Antibody side chains against a HicA family toxin

The surface covered by this antibody Fv consisted of a helix face and a neighbouring loop and strand, on a bacterial HicA family toxin from a type II toxin-antitoxin system. Every verdict on binding, like every structure, was computed rather than measured. Numbering is sequential along each chain.

Target: MTSADRTLAKMRQNPRDWRIDDLKAVADRLGIDWDHSGTSHCVFRHPGASHLSVPAHRPILPIYIRRFLALVDAVTKGAS

Starting design: VH: QITLKESGPTLVKPTQTLTLTCTVSGFSLTDYDVHWIRQPPGKALEWLGVISIKGSTGYNAAFMSRLTITKDNSKNQVVLTMNNMDPVDTATYYCARHDGDYYSIDYWGQGTLVTVSS VL: DIQMTQSPSSLSASVGDRVTITCKASQDGVLIPAWYQQKPGKAPKLLIYDNSKRFTGVPDRFSGSGYGTDFTFTISSLQPEDIATYFCQQNLPYPWTFGQGTKLEIK

Computed backbone of the complex, before any changes:
């Protein structure tokens, strides 16, 4: 079980109190591109799903954690 | 004012290749993804594919073998090419702008009806 | 693929009535449906994005809500200009999928 798998499990159990760097770390492990080059938002992209724009300021609202988890699910099912 | 306009043939014969051009105005193709979506008469909308701001594409697997989306940012054009047309492909074809902040299509083209018939 | 199932498929109501349309996703992970209005012979127009937010210029009689797989679109007081077909969309995993639509008529 990777550290990304443990992070995802925790996010699914409790979507509160995550930081943008937590999402970036998971994205790096899963091949999800991200761009946080100059704004308050980080954009996550993968060919298998719509891009997601996530406000990077803490705390990240739970709705954005759920959206990120949905992107991860779309990518991991599509990659199989 | 933001507009998208589809142009191309309105009648194609079975087996022919359809080419549609979406001409955009009021925004840059470097800032927004553009999608192609069709609506067969009396039926639900069907997503065909997308071209991203960077030029990468995603296609609906049902159409992937015969579908190509390209764009020219300097001409404000997005082009759909669909090979081997069949009467079941008769539909109104739309191009549409995707806004990442809305997670949805904020502007649609007017649509063009393409009839595939002998 | 995620299927979006709308109900009802058609609906007749009086001016001033509250109208409710539902949309059910076939699996969890559809977090933020959009809702569109399509008038005969016209392209769809965005009404509701991000589940519950109104697009620019959309009257406040239109609203959306929902959770999990079950989503609701409401017109609080039906107006004559609201005659249209309404449909939901899931917009995260590809392929995007749309509800089959609800045709709204006024008695």
């Amino acid at each position: 079980m990777t550290s990304a798998d443990r992070t995802l499990a925790k996010m699914r159990q409790n979507p509160r109190d995550w930081r943008i760097d937590d999402l970036k770390a998971v994205a790096d492990r899963l091949g999800i591109d991200w761009d946080h080059s100059g704004t308050s938002h980080c954009v996550f992209r993968h060919p298998g799903a719509s891009h997601l724009s996530v406000p990077a300021h803490r705390p990240i609202l739970p709705i954005y954690i759920r959206r990120f988890l949905a992107l991860v699910d779309a990518v991991t099912k599509g990659a199989s | 004012q933001i507009t998208l306009k589809e142009s191309g043939p309105t009648l194609v014969k079975p087996t022919q290749t359809l080419t549609l051009t979406c001409t955009v105005s009021g925004f840059s193709l470097t800032d927004y993804d553009v999608h192609w979506i069709r609506q067969p008469p009396g039926k639900a909308l069907e997503w065909l594919g997308v071209i991203s701001i960077k030029g990468s594409t995603g296609y609906n697997a049902a159409f992937m073998s015969r579908l190509t989306i390209t764009k020219d940012n300097s001409k404000n054009q997005v082009v759909l090419t669909m090979n081997n047309m069949d009467p079941v492909d008769t539909a109104t074809y739309y191009c549409a702008r995707h806004d990442g902040d809305y997670y949805s299509i904020d502007y649609w083209g007017q649509g063009t009806l393409v009839t595939v018939s002998s | 693929d995620i299927q979006m199932t709308q109900s009802p498929s058609s609906l007749s109501a009086s001016v001033g009535d509250r109208v409710t349309i539902t949309c059910k996703a076939s699996q969890d992970g559809v977090l933020i449906p959009a809702w569109y209005q399509q008038k005969p012979g016209k392209a769809p127009k965005l009404l509701i994005y991000d589940n519950s937010k109104r697009f620019t210029g959309v009257p406040d009689r239109f609203s959306g809500s929902g959770y999990g797989t079950d989503f609701t679109f409401t017109i609080s007081s039906l107006q004559p200009e609201d005659i249209a077909t309404y449909f939901c969309q899931q917009n995260l995993p590809y392929p995007w999928t749309f509800g089959q639509g609800t045709k709204l008529e006024i008695k």

At the start, VL Leu31, Ile32 and Leu92 lay against the toxin's helix, where VL Asp50 formed a salt bridge with Arg67. VL Tyr94 covered the toxin's loop from Pro47 to Ser50, and VH Asp33 and Ile53 met its Arg45. Each candidate was built from and compared with the best design so far, called the parent.

The first candidate changed VH glycine 100 to aspartate, VH tyrosine 103 to glycine and VL leucine 92 to glutamine. Computed binding stayed about level, so the parent remained. Asp100 paired with toxin Arg45, and Gln92 traded nonpolar packing for hydrogen bonds to toxin Arg67. The pose shifted and VL Asp50 lost its salt bridge, so gains and losses may have cancelled. Tyr103 had no steady contact to lose.

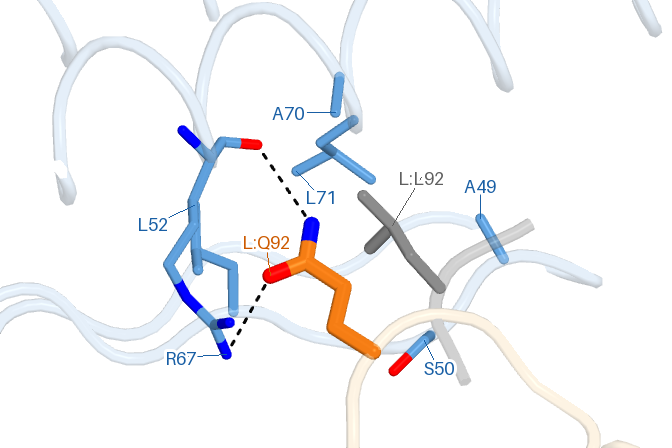
VL leucine 92 to glutamine near toxin Ser50 and Arg67, with the old side chain gray, the new one orange and the toxin's residues blue. Dashes in these pictures mark polar contacts in a single prediction; the description keeps to bonds found in a majority of the models.

Swapping VL leucine 92 to glutamine, proline 93 to methionine and tyrosine 94 to histidine was predicted to weaken binding. Leu92 had rested on toxin Ala70 and Leu71, and Tyr94 on the loop. More polar replacements may have suited these surfaces less, but no reliable pose emerged to show it.

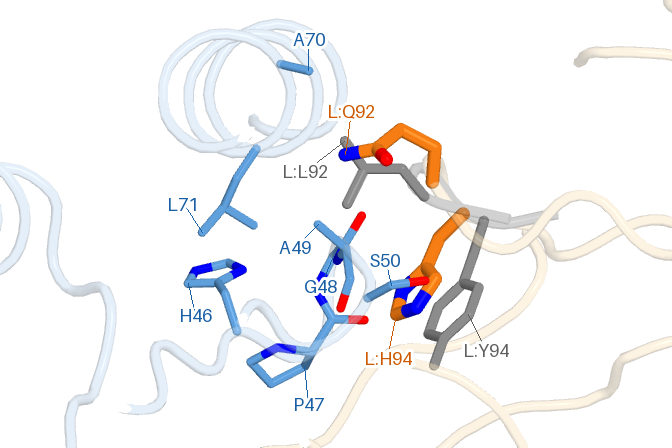
VL leucine 92 to glutamine and tyrosine 94 to histidine, near toxin Gly48 and Ala70.

The next candidate took VH isoleucine 53 to glutamine, VL leucine 31 to glutamine and VL aspartate 50 to tyrosine. It was predicted to bind worse. Its placement was uncertain, but the swaps removed nonpolar partners of toxin Arg45, Arg66 and Ala70, along with the charge facing Arg67.

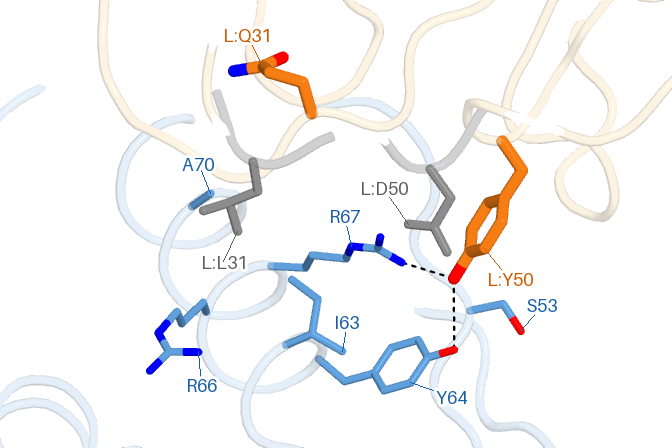
VL leucine 31 to glutamine and aspartate 50 to tyrosine, near toxin Arg66 and Arg67.

Changing VH aspartate 33 to glutamate and VL leucine 92 to phenylalanine made little predicted difference, and neither swap was kept. Glu33 still hydrogen-bonded to toxin His51 but no longer paired with Arg45. In a shifted pose, Phe92 found toxin Ser50, Leu52 and Arg67, while VL Asp50 lost its salt bridge.

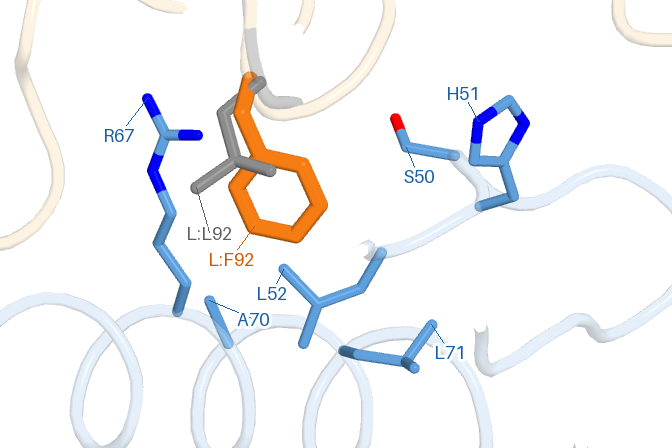
VL leucine 92 to phenylalanine near toxin Leu52 and Arg67, with the parent overlaid on the new pose.

VH histidine 98 to phenylalanine and glycine 100 to phenylalanine came next. Computed binding went up sharply, and this candidate became the parent. Where glycine had hardly reached the toxin, Phe100 lay against its His51 and Ser53 and made a backbone hydrogen bond to its Arg67. Phe98 touched toxin Ser50 and His51 less than histidine had. The pose shifted: VH Asp33 and Ile53 left toxin Arg45, while the backbones of VH Asp101 and VL Val30 bonded to toxin Arg67 and Asp73, respectively. Aromatic cover for the strand plausibly helped, though neither swap was tested alone.

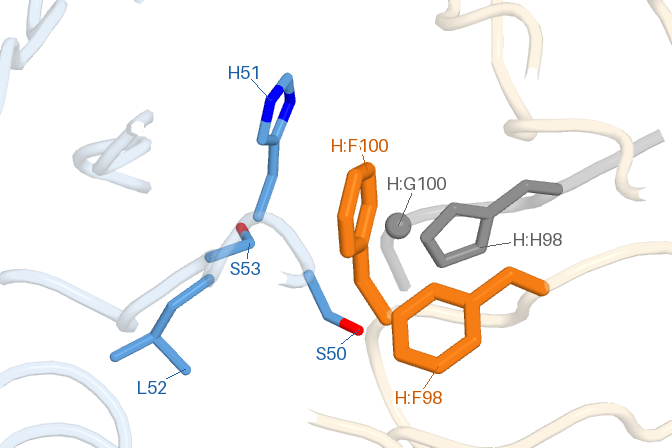
VH histidine 98 and glycine 100 to phenylalanine, near toxin His51 and Ser53.

Taking VH serine 52 to aspartate, aspartate 101 to glycine and tyrosine 103 to threonine was expected to hurt greatly. In this parent, Tyr103 leaned on toxin Leu52 and Arg67 and hydrogen-bonded to the Ser50 backbone, a reach that threonine lacked. Gly101 lost the bond to toxin Arg67, and Asp52's new packing against toxin His51 apparently could not compensate.

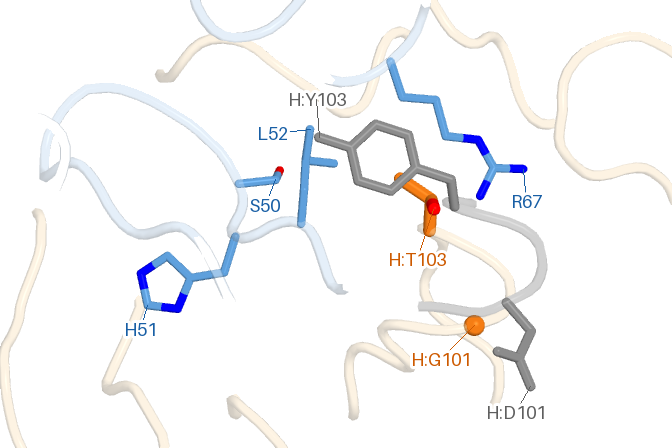
VH tyrosine 103 to threonine and aspartate 101 to glycine, near toxin Leu52 and Arg67.

Another candidate combined VH phenylalanine 100 to leucine, VH tyrosine 103 to isoleucine and VL aspartate 50 to phenylalanine. It was predicted to bind far worse and could not be placed reliably. All the replaced residues had engaged toxin Arg67, which suggests that nonpolar bulk alone was a poor substitute for their shapes and polar groups.

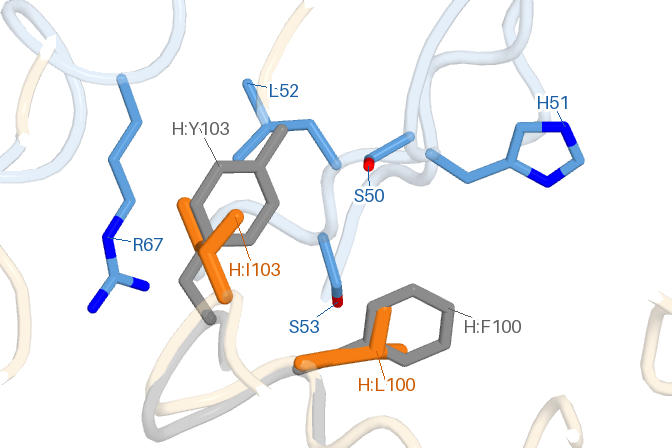
VH phenylalanine 100 to leucine and tyrosine 103 to isoleucine, overlaid on the parent's pose near toxin His51 and Arg67.

Together, VH serine 52 to aspartate, VL isoleucine 32 to leucine and VL proline 33 to isoleucine were predicted to strengthen binding greatly, and all were carried forward. The direct contacts did not explain this: Leu32 met toxin Arg67 and Ala70 as isoleucine had, and Asp52 and Ile33 had no stable toxin partner. Elsewhere, VL Val30 gained packing against toxin Arg66 and VL Leu92 against Ala49, while VH Phe100 lost its bond to Arg67. Replacing the rigid proline may have let the VL loop settle differently.

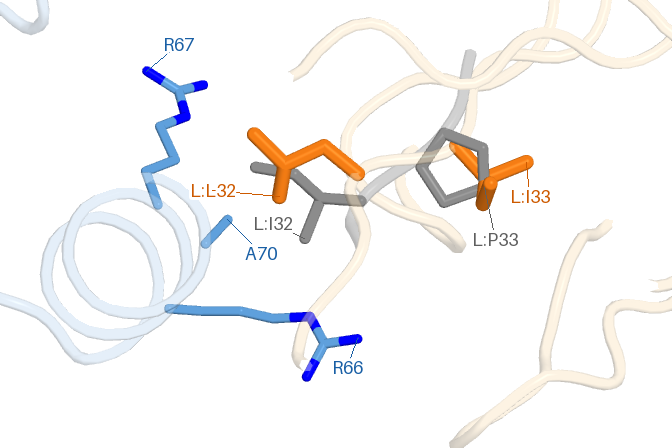
VL isoleucine 32 to leucine and proline 33 to isoleucine, near toxin Arg67 and Ala70.

When VH tyrosine 103 went to asparagine and VL aspartate 28 to glutamine, computed binding fell steeply. Asparagine only grazed toxin Leu52 and Arg67, where the ring had rested, and neutral glutamine gave up a salt bridge with toxin Lys77. Either loss could have contributed.

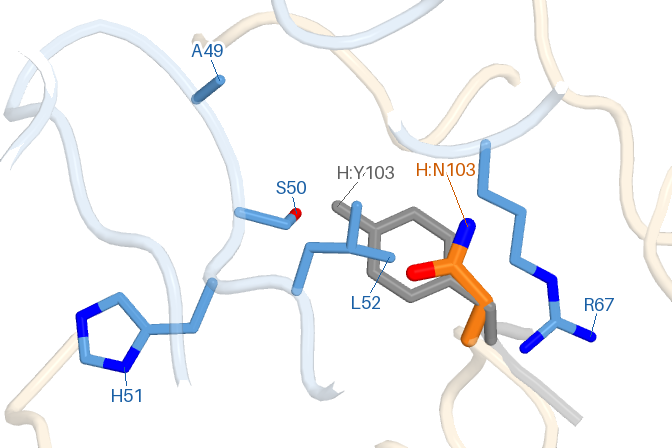
VH tyrosine 103 to asparagine, near toxin Ser50, Leu52 and Arg67.

Swapping VL glycine 29 to tyrosine and tyrosine 49 to glycine was expected to hurt badly. Tyr29 gained packing along toxin Asp73, Ala74 and Lys77, but VH Tyr103 lost its hydrogen bond to toxin Ser50 and VL Lys53 left toxin Ile63. Framework Tyr49 had scarcely met the toxin, so it may have supported nearby loops, or position 29 may have needed glycine's flexibility.

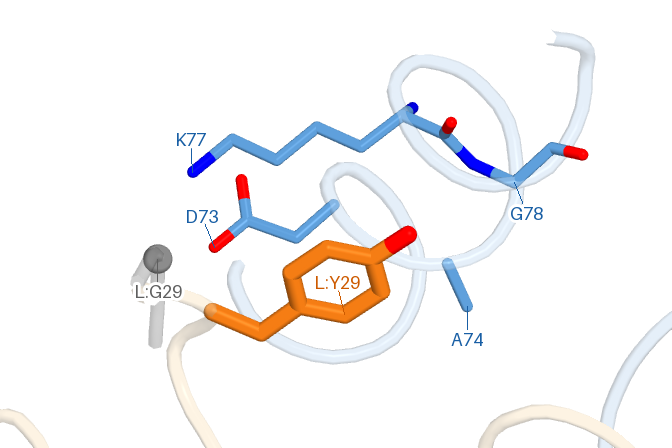
VL glycine 29 to tyrosine, near toxin Asp73, Ala74 and Lys77.

A candidate carrying VH phenylalanine 98 to serine and VL tyrosine 94 to alanine was predicted to bind much worse. In the parent, Phe98 pressed on toxin Ser50, while Tyr94 covered toxin Gly48 and Ala49. Small side chains probably left this loop exposed, although the new pose was uncertain.

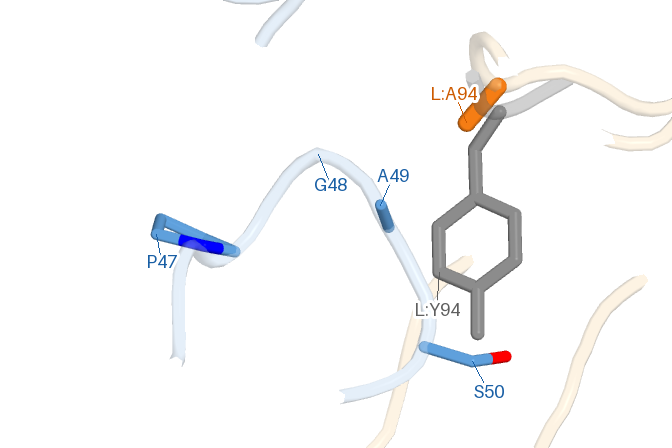
VL tyrosine 94 to alanine, overlaid on the parent's pose near toxin Pro47 to Ser50.

Changing VH phenylalanine 98 to glutamate, aspartate 101 to serine and tyrosine 102 to tryptophan sent computed binding far down. No dependable pose resulted. Burying a charge where Phe98 had met toxin Ser50 could have been costly, as could disturbing the residues beside toxin Arg67.

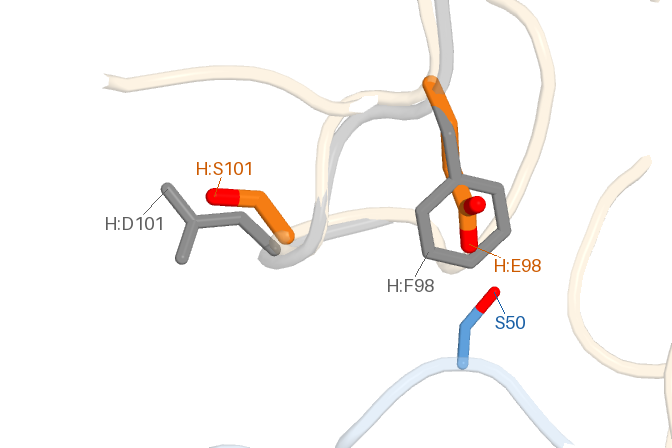
VH phenylalanine 98 to glutamate and aspartate 101 to serine, overlaid on the parent's pose near toxin Ser50.

VL leucine 32 to glycine, tyrosine 49 to tryptophan and aspartate 50 to glutamate were jointly predicted to weaken binding severely. Glu50 preserved the salt bridge with toxin Arg67, and Trp49 remained peripheral. Gly32 lost the packing against toxin Arg67 and Ala70 and the pose shifted, making the missing leucine a likely contributor.

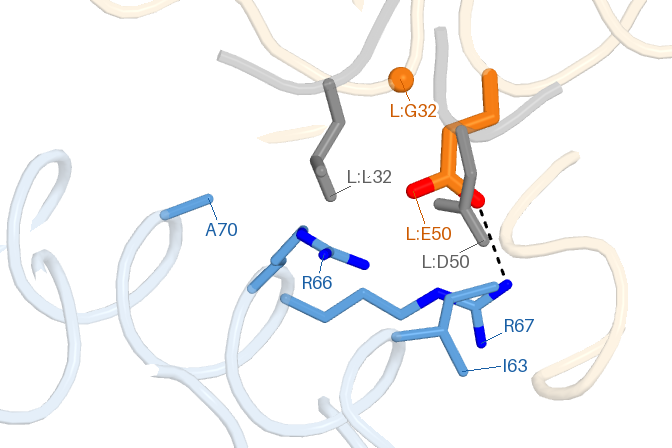
VL aspartate 50 to glutamate and leucine 32 to glycine, near toxin Ile63, Arg67 and Ala70.

With VL aspartate 28 to isoleucine, leucine 92 to arginine and tryptophan 96 to leucine, computed binding dropped heavily. The pose was unresolved, but isoleucine could not pair with toxin Lys77, and arginine presumably fitted poorly on the toxin's nonpolar Ala49, Ala70 and Leu71. Trp96 had only brushed toxin Ser50.

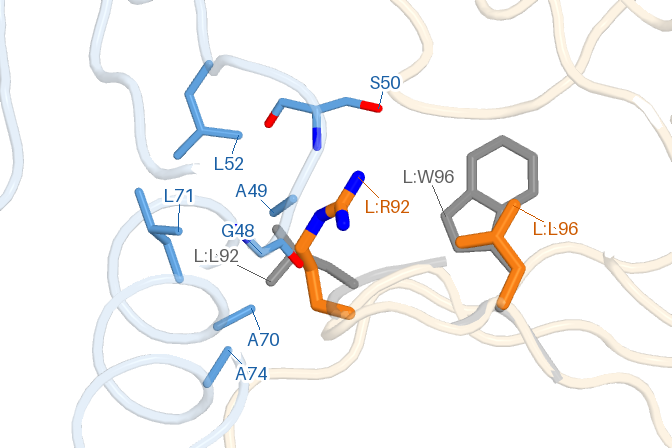
VL leucine 92 to arginine and tryptophan 96 to leucine, overlaid on the parent's pose near toxin Ser50 and Leu71.

The next swaps, VL valine 30 to tryptophan, tyrosine 49 to glutamate and leucine 92 to tryptophan, were expected to hurt greatly. Trp30 lost valine's contacts with toxin Leu69, Ala70 and Asp73, Trp92 moved off toxin Ala49 and Leu71, and Glu49 found no lasting partner. The Fv adopted a different pose, perhaps because the large rings did not fit the old one.

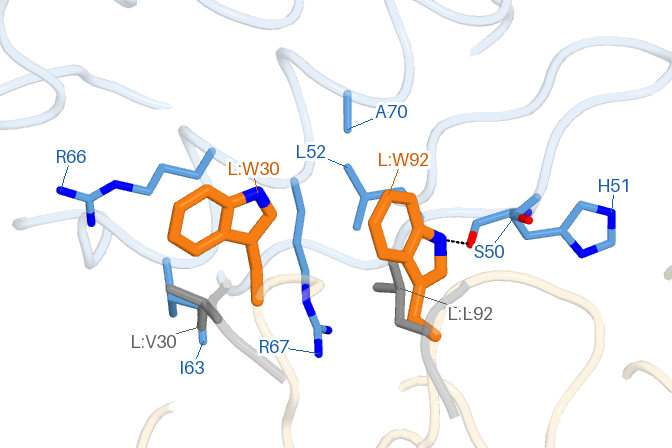
VL valine 30 and leucine 92 to tryptophan near toxin Leu52 and Arg66, with the parent overlaid on the new pose.

Swapping VL tyrosine 49 to leucine and tyrosine 94 to phenylalanine left computed binding about unchanged, and the parent stayed. Phe94 still covered the toxin's loop and kept the backbone hydrogen bond with its Gly48. The hydrogen bonds to toxin Ser50 disappeared, suggesting that the ring mattered more than its hydroxyl. Leu49, like tyrosine, only skimmed toxin Arg67.

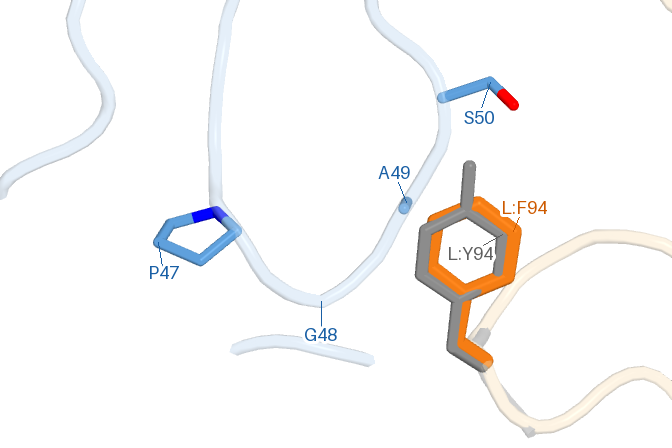
VL tyrosine 94 to phenylalanine, near toxin Pro47 to Ser50.

A candidate with VL leucine 32 to arginine and leucine 92 to valine was predicted to bind far worse. It had no trustworthy pose, but arginine would have brought a like charge beside toxin Arg67, and valine may have been too short to fill the space by toxin Ala70 and Leu71.

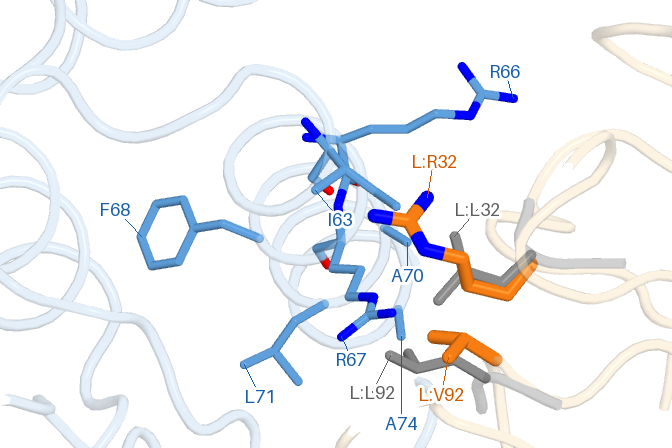
VL leucine 32 to arginine and leucine 92 to valine, overlaid on the parent's pose near toxin Arg67 and Leu71.

Changing VH phenylalanine 100 to aspartate and VL proline 93 to valine was predicted to weaken binding greatly. Asp100 hydrogen-bonded to toxin His51 where the ring had lain, and Val93 loosened proline's contact with toxin Ala74. VH Phe98 and VL Val30 also lost packing, which the new polar contacts apparently did not repay.

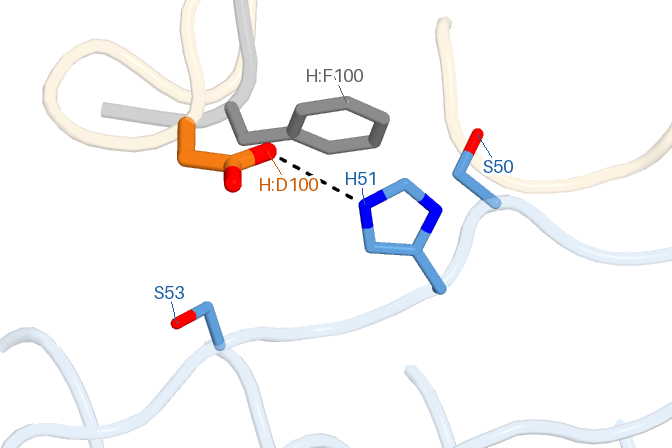
VH phenylalanine 100 to aspartate, near toxin His51 and Ser53.

The best design overall was the eighth candidate, carrying VH Asp52, Phe98 and Phe100 with VL Leu32 and Ile33. It was predicted to bind far better than the start, with a confidently modelled interface.

Final design: VH: QITLKESGPTLVKPTQTLTLTCTVSGFSLTDYDVHWIRQPPGKALEWLGVIDIKGSTGYNAAFMSRLTITKDNSKNQVVLTMNNMDPVDTATYYCARFDFDYYSIDYWGQGTLVTVSS VL: DIQMTQSPSSLSASVGDRVTITCKASQDGVLLIAWYQQKPGKAPKLLIYDNSKRFTGVPDRFSGSGYGTDFTFTISSLQPEDIATYFCQQNLPYPWTFGQGTKLEIK

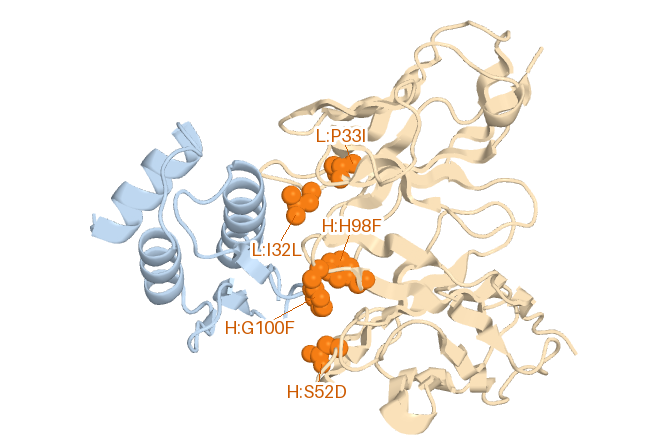
The final complex, with the toxin pale blue, the Fv pale orange and side chains that differ from the start as orange spheres.

On the toxin's loop and strand, from Gly48 to Leu52, the predictions favored aromatic cover: phenylalanine at VH 98 and 100, tyrosine at VH 103, and either ring at VL 94. Against the helix they favored moderate nonpolar side chains, with valine at VL 30 and leucine at VL 32 and 92, flanked by acids at VL 50 and 28 facing toxin Arg67 and Lys77. Because the swaps came in groups, these preferences remain inferences. The changes to avoid, by prediction, were shrinking the rings once they engaged the toxin, removing those acids, putting charges into the nonpolar contacts and crowding the helix with tryptophans.